Designing a minibinder against Alba

The target is the DNA/RNA-binding protein Alba, from Thermoprotei.

Target sequence: MPYNISLRKGSIVAEAVVYVGKRPAFKYVGACLSLFHSGHERVKVMARGLAIPKAIEVVERMRNHFMKDIIVERVDLGSEVLVREGGTPKRVSVISITLRRG

Starting sequence of the 83-residue binder: SEAERNRRRWLYLLRLAASEAAGEKMSAAAARRALEEVEIMLRNIEARGNPPEDADLRMFLEEFKESLEGELEEAAEEGEEEQ

Co-folded model of the target and the binder:
Amino acid sequence: MPYNISLRKGSIVAEAVVYVGKRPAFKYVGACLSLFHSGHERVKVMARGLAIPKAIEVVERMRNHFMKDIIVERVDLGSEVLVREGGTPKRVSVISITLRRG
Amino acid sequence: SEAERNRRRWLYLLRLAASEAAGEKMSAAAARRALEEVEIMLRNIEARGNPPEDADLRMFLEEFKESLEGELEEAAEEGEEEQ
């Protein structure tokens, strides 16, 4: 957290989301750590389809190896319908995991 | 202090990981600098006898090192082919 805690602190750090994609998991772990180090109270880890196992890996590496006091505050599960250009609609699983400082 | 320098190295590396996670491409110069910082941190851990509490950080840094070495190797190959 910055030394100067002000009312604008919440608005500056209100949205902290990491979208897990095809890159190696360590990069998303780094992104989460960067957001927490910059002062965010919460970081949301989001993934769709085949990226979901990697999102779980990211959260587990955060909790077990880097921020052992982190709290998994919320897990939201669902699905979305995706329409690719020129393709048929597909229903894809989605996950949103909200991490909070302990 | 040396602790403050290591913390700055760590935060720099985390910002680079975040940038790449967001899809930004790292320049060869940035990759060379990042590799130097990773190697300094790894040498510092080794100089302290590879304590068990640093095992997770060491593993993370080794993953980062391997990624950076691959990026630099690709950049060198592209330069040779273009010339």

All structures and binding effects described here are computed predictions, and none has been measured.

In the first mutant, the replacement Glu63 to Asp in the binder is predicted to weaken binding to the target. Glu63, on the binder's third helix, rests against target Phe26 and forms a salt bridge with target Arg61. Asp does the same, so the contacts do not explain the loss, although its shorter side chain may reach these partners less comfortably. The starting design remains the parent sequence.

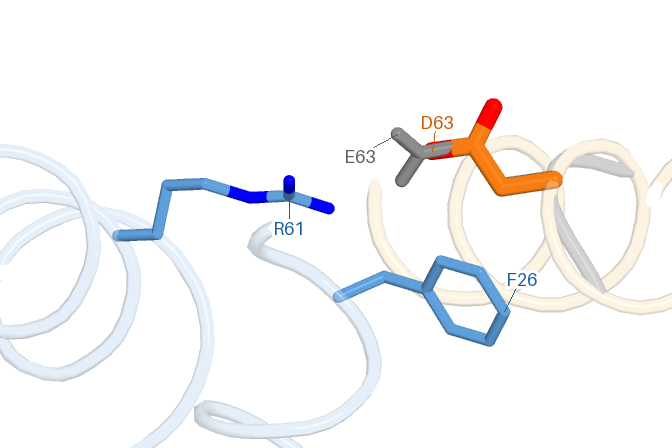
Glu63 to Asp beside target Phe26 and Arg61, with the old side chain in gray, the new one in orange and target residues in blue. Here and below, any dashes link polar atoms that lie close in one sampled model; the discussion ignores those that don't recur across predictions.

Predicted affinity following Ala21 to Trp and Gly23 to Glu turns out far lower. Ala21, on the first helix, sits against target Lys27 and Tyr28, while the binder's Gly23, in a loop, only grazes target Arg23. The mutant cannot be placed reliably on the target. Trp may be too bulky, or the loop may need glycine's flexibility, but the effects cannot be separated. Neither replacement is kept.

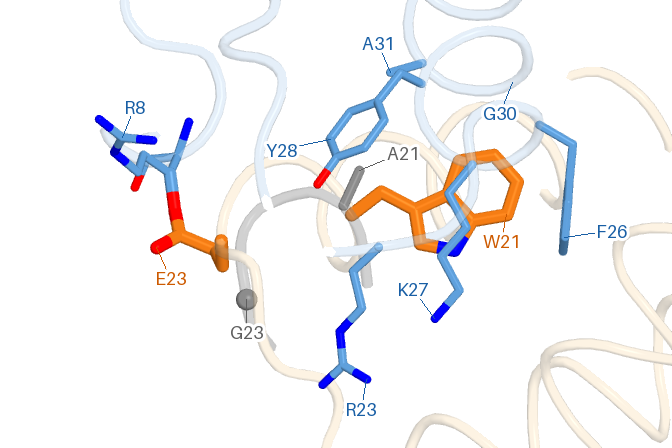
Ala21 to Trp and Gly23 to Glu, with target Arg23, Lys27 and Tyr28.

For Leu14 to Thr with Phe64 to Asp, the computed result is much weaker binding. Leu14, on the first helix, lies against target Gly30, Leu33, Ser34 and His37, and Phe64, on the third, meets target Phe26. The mutant docks differently. Thr14 meets target Val29, Leu33 and Phe66, while Asp64 hydrogen bonds to the backbone of target Ala25 and Phe26 and pairs with target Arg61. These polar bonds apparently do not make up for the lost hydrophobic surface, and the parent sequence stands.

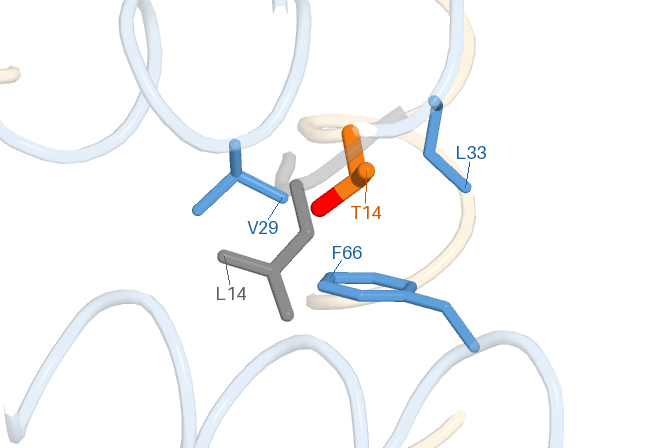
Leu14 to Thr, with target Val29, Leu33 and Phe66.

The binder is next altered by Leu14 to Asn and Phe60 to Gln, and its modelled grip loosens greatly. Phe60, on the third helix, normally covers target Phe26, Val29, Gly30 and Phe66, next to the patch under Leu14. No dependable binding arrangement emerges for the mutant. Amides are costly to bury without hydrogen-bond partners, which probably makes them a poor match for this largely nonpolar surface. Both are discarded.

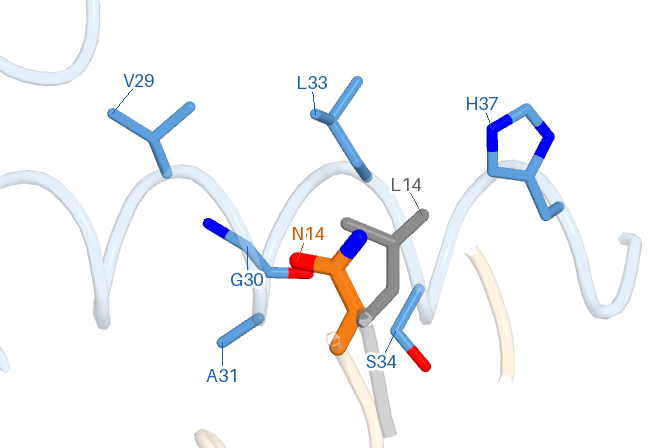
Leu14 to Asn overlaid on the parent's pose, with target Gly30, Leu33, Ser34 and His37.

The Phe64 to Tyr mutant is expected to bind about as well as the parent sequence. Tyr keeps an aromatic ring against target Phe26, and its hydroxyl finds no new partner. Elsewhere, binder Ala21 loses touch with target Lys27. The ring seems sufficient, and Phe64 stays.

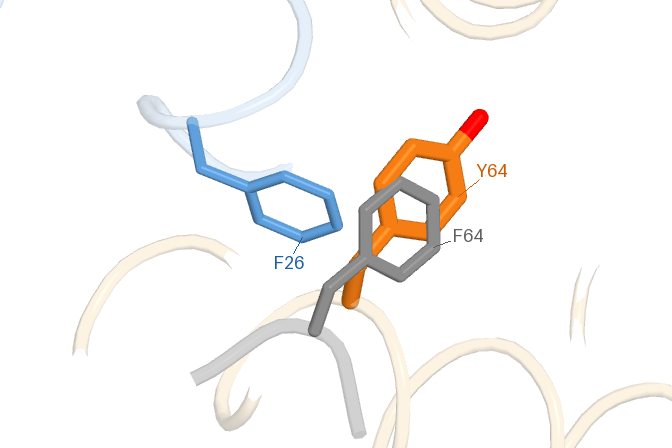
Phe64 to Tyr, with target Phe26.

Together, Ala17 to Glu and Leu57 to Ile in the binder are predicted to weaken binding severely. Ala17, on the first helix, faces target Gly30, and Leu57, on the third, just brushes target Phe66. The mutant's position on the target is uncertain. Burying a charge against glycine is a plausible cause, though Ile57 may also contribute. The pair is dropped.

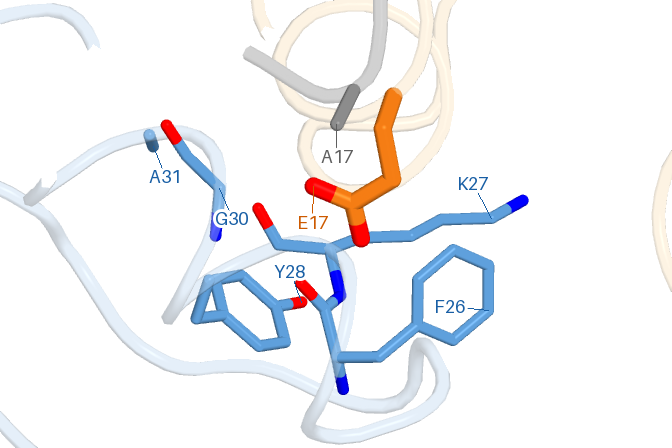
Ala17 to Glu overlaid on the parent's pose, with target Phe26, Lys27 and Gly30.

Modelled affinity after Arg15 to Leu comes out lower. Arg15, on the first helix, makes only glancing contact with target Ser34, and Leu does little more, skimming target Tyr3 and Ser34. Meanwhile, binder Ala17 loses its contact with target Gly30. That suggests a small change in seating, but the cause is unclear. Arg15 is retained.

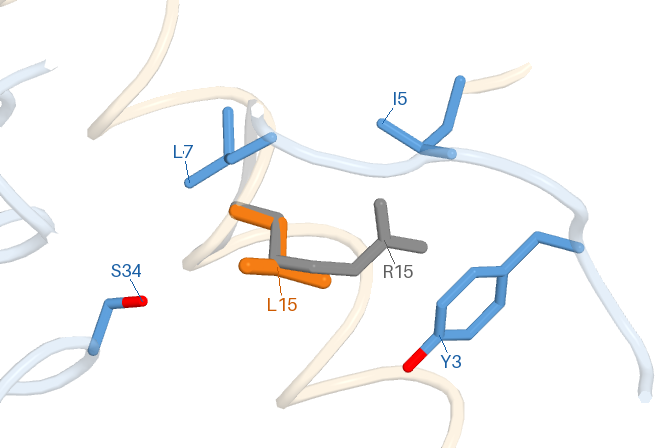
Arg15 to Leu, with target Tyr3 and Ser34.

The calculation for Ala18 to Arg gives tighter binding. Ala18, on the first helix, reaches only target Ala31. Arg extends along target Ala31, Ser34 and Leu35 and hydrogen bonds to that serine. Its long nonpolar stem and polar tip seem to suit this mixed surface, outweighing the loss of binder Leu14's contact with target His37 and binder Ala21's with target Lys27. This mutant becomes the parent sequence.

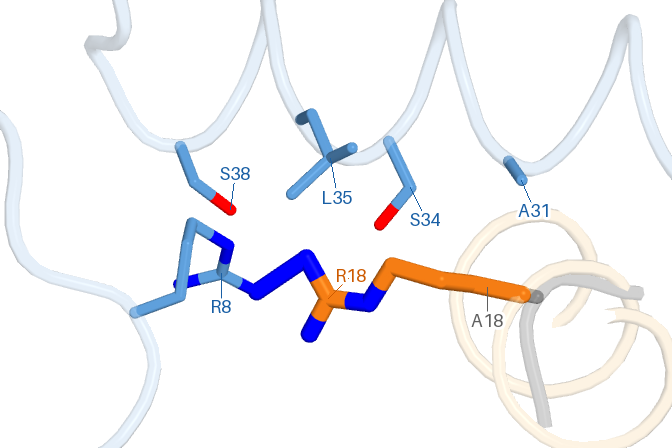
Ala18 to Arg, with target Ala31, Ser34, Leu35 and Ser38.

When the binder is altered by Leu14 to Phe, its predicted grip loosens. Phe keeps Leu's contacts with target Gly30, Leu33 and Ser34 and adds target Tyr3, His37 and Phe66, while binder Leu57 settles against target Phe66. However, binder Trp10 leaves target Leu33, and binder Glu71 loses its salt bridge to target Lys27. The ring may disturb the surrounding fit, so touching more of the target need not help. Leu14 stays.

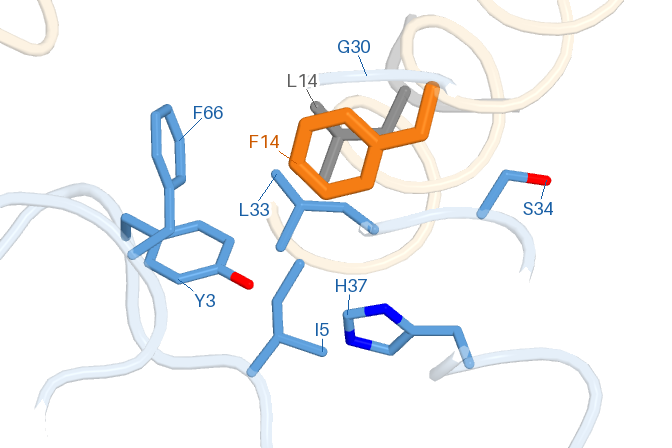
Leu14 to Phe, with target Tyr3, Gly30, Leu33, Ser34, His37 and Phe66.

The mutant with Ala17 to Leu and Asp56 to Pro is predicted to bind more avidly than the parent sequence. In the parent, Ala17 touches target Lys27 and Gly30, and Leu extends this to target Phe26. On the third helix, Pro56 gives up Asp's hydrogen bond to target His65 but still leans on that residue. Binder Glu20 gains a salt bridge to target Arg23, and binder Trp10 moves from target Leu33 to Phe66. Leu may fill the space above the target's glycine, and Pro may stiffen the binder locally, but neither can be credited alone. Both join Arg18 in the parent sequence.

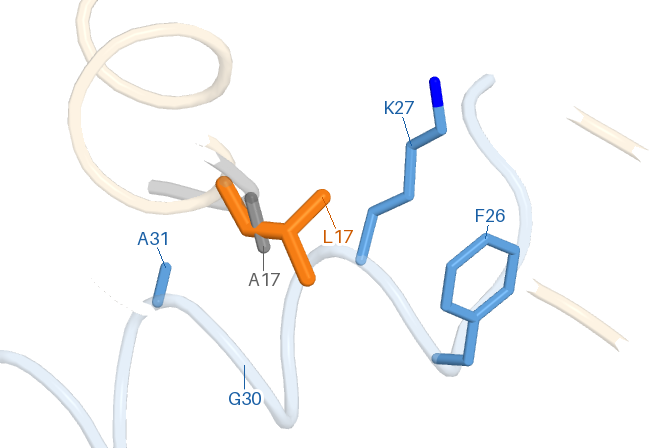
Ala17 to Leu, with target Phe26, Lys27 and Gly30.

Glu71 to Val in the binder leaves predicted binding about as it is. Glu71, on the third helix, forms a salt bridge with target Lys27, whereas Val makes no lasting contact. The bridge seems dispensable, perhaps because binder Glu20 also pairs with that lysine. With nothing gained, Glu71 remains.

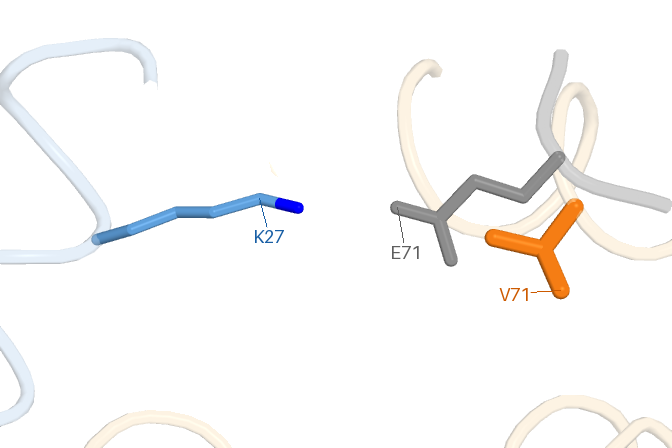
Glu71 to Val, with target Lys27.

Computed affinity following Leu14 to Lys and Leu57 to Asn turns out far lower. The binder shifts, and Lys14 abandons target Gly30 and Ser34, lying against target Leu33 and Phe66 and hydrogen bonding to the latter's backbone. Asn57 bonds to target His65, where Leu had only brushed target Phe66. Binder Leu11 loses target His37, and binder Leu17 trades target Lys27 and Gly30 for Phe66. A charge at position 14 may force this slide, though Asn57 could share the blame. Neither is carried forward.

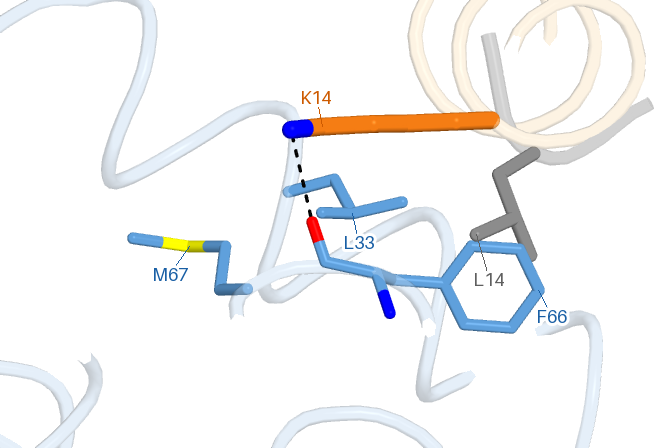
Leu14 to Lys, with target Leu33, Phe66 and Met67.

For Ala21 to Ile, computed binding is essentially unaltered. Ala21 now touches only target Tyr28, and Ile adds target Lys27 and Ala31. The site evidently has room for a medium-sized hydrophobic side chain but seems to offer little reward for it. The parent sequence keeps Ala21.

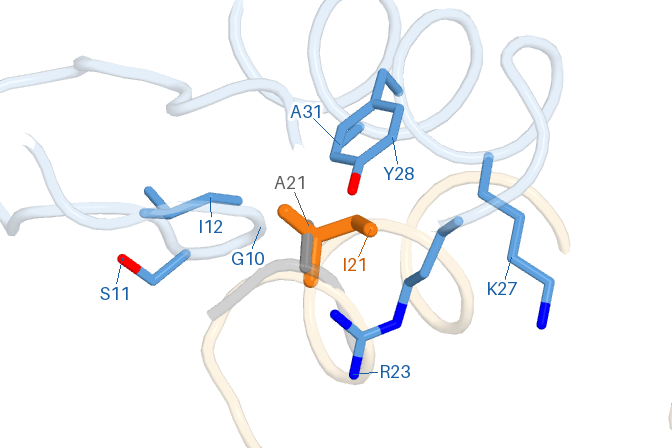
Ala21 to Ile, with target Lys27, Tyr28 and Ala31.

With Phe60 to Ile, the binder's modelled grip stays much the same. Ile still meets target Phe26, Val29 and Phe66, but not Gly30. Binder Pro56 gains contact with target Phe66 as binder Trp10 loses it, and the bridge from binder Glu20 to target Arg23 disappears. Hydrophobic character seems to matter more here than an aromatic ring. Phe60 is left in place.

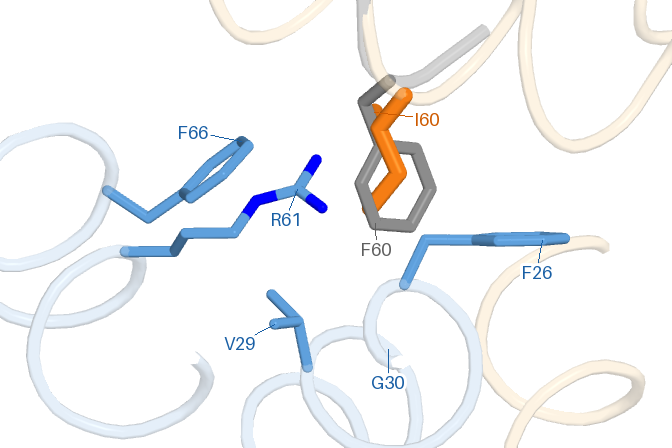
Phe60 to Ile, with target Phe26, Val29, Gly30 and Phe66.

The Leu11 to His mutant is expected to bind about as well as the parent sequence. Either side chain reaches from the first helix to target His37, which suggests a peripheral site that tolerates some polarity. The replacement is not adopted.

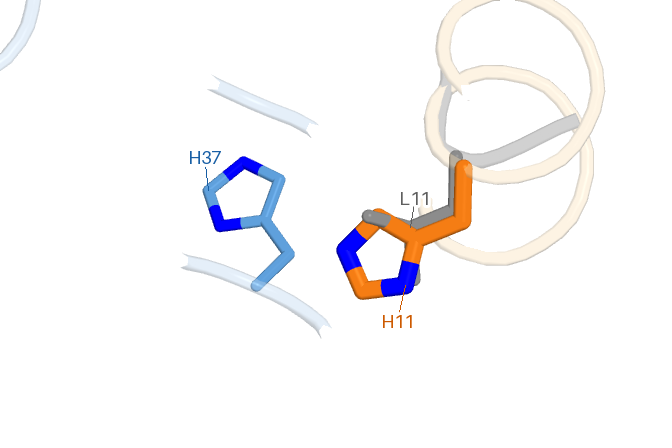
Leu11 to His, with target His37.

Glu20 to Tyr in the binder is predicted to weaken binding. Glu20, on the first helix, forms salt bridges with target Arg23 and Lys27. Tyr lies against that lysine and makes a backbone hydrogen bond to the arginine, but offers no negative charge. Binder Phe60 also loses target Gly30. The missing charge pairing is the likely cause, and Glu20 stays.

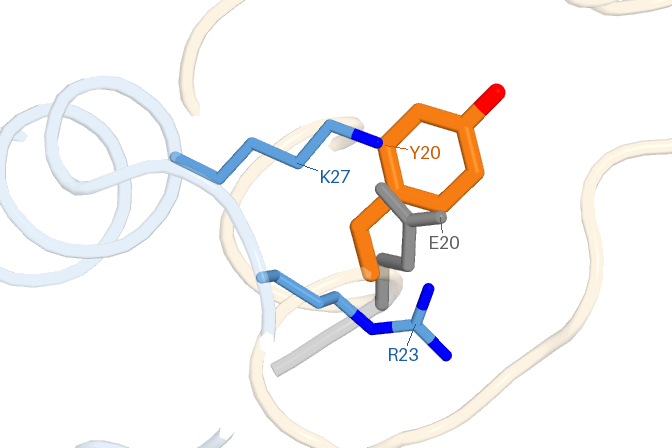
Glu20 to Tyr, with target Arg23 and Lys27.

The best design overall carries Ala17 to Leu, Ala18 to Arg and Asp56 to Pro, and it is predicted to bind better than the starting design. Its interface is modelled with confidence, and in this final structure Arg18 hydrogen bonds to target Ser38 rather than Ser34.

Final sequence: SEAERNRRRWLYLLRLLRSEAAGEKMSAAAARRALEEVEIMLRNIEARGNPPEDAPLRMFLEEFKESLEGELEEAAEEGEEEQ

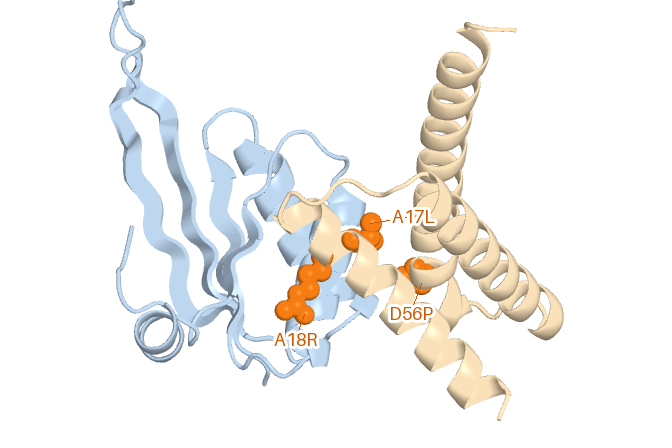
The final complex, with the target in pale blue, the binder in pale orange and the side chains changed from the start as orange spheres.

The predictions favor a binder whose first and third helices present a hydrophobic core to target Phe26, Val29, Gly30, Leu33 and Phe66. In the binder, that means Leu at 14, Phe or Ile at 60 and Phe or Tyr at 64, with Leu17 favored in combination with Pro56. Around this core, they favor Arg18 along target Ala31 to Ser38, Glu20 facing target Arg23 and Lys27, and Glu rather than Asp at 63, facing target Arg61. Binder positions 11 and 71 appear forgiving, and 21 accepts Ala or Ile.

The predictions argue against Phe at binder position 14, Leu at 15 and Tyr at 20. Above all, they discourage polar or charged side chains at core positions 14, 17, 60 and 64, and the combination of Trp21 with Glu23, although all of these large predicted losses come from paired replacements.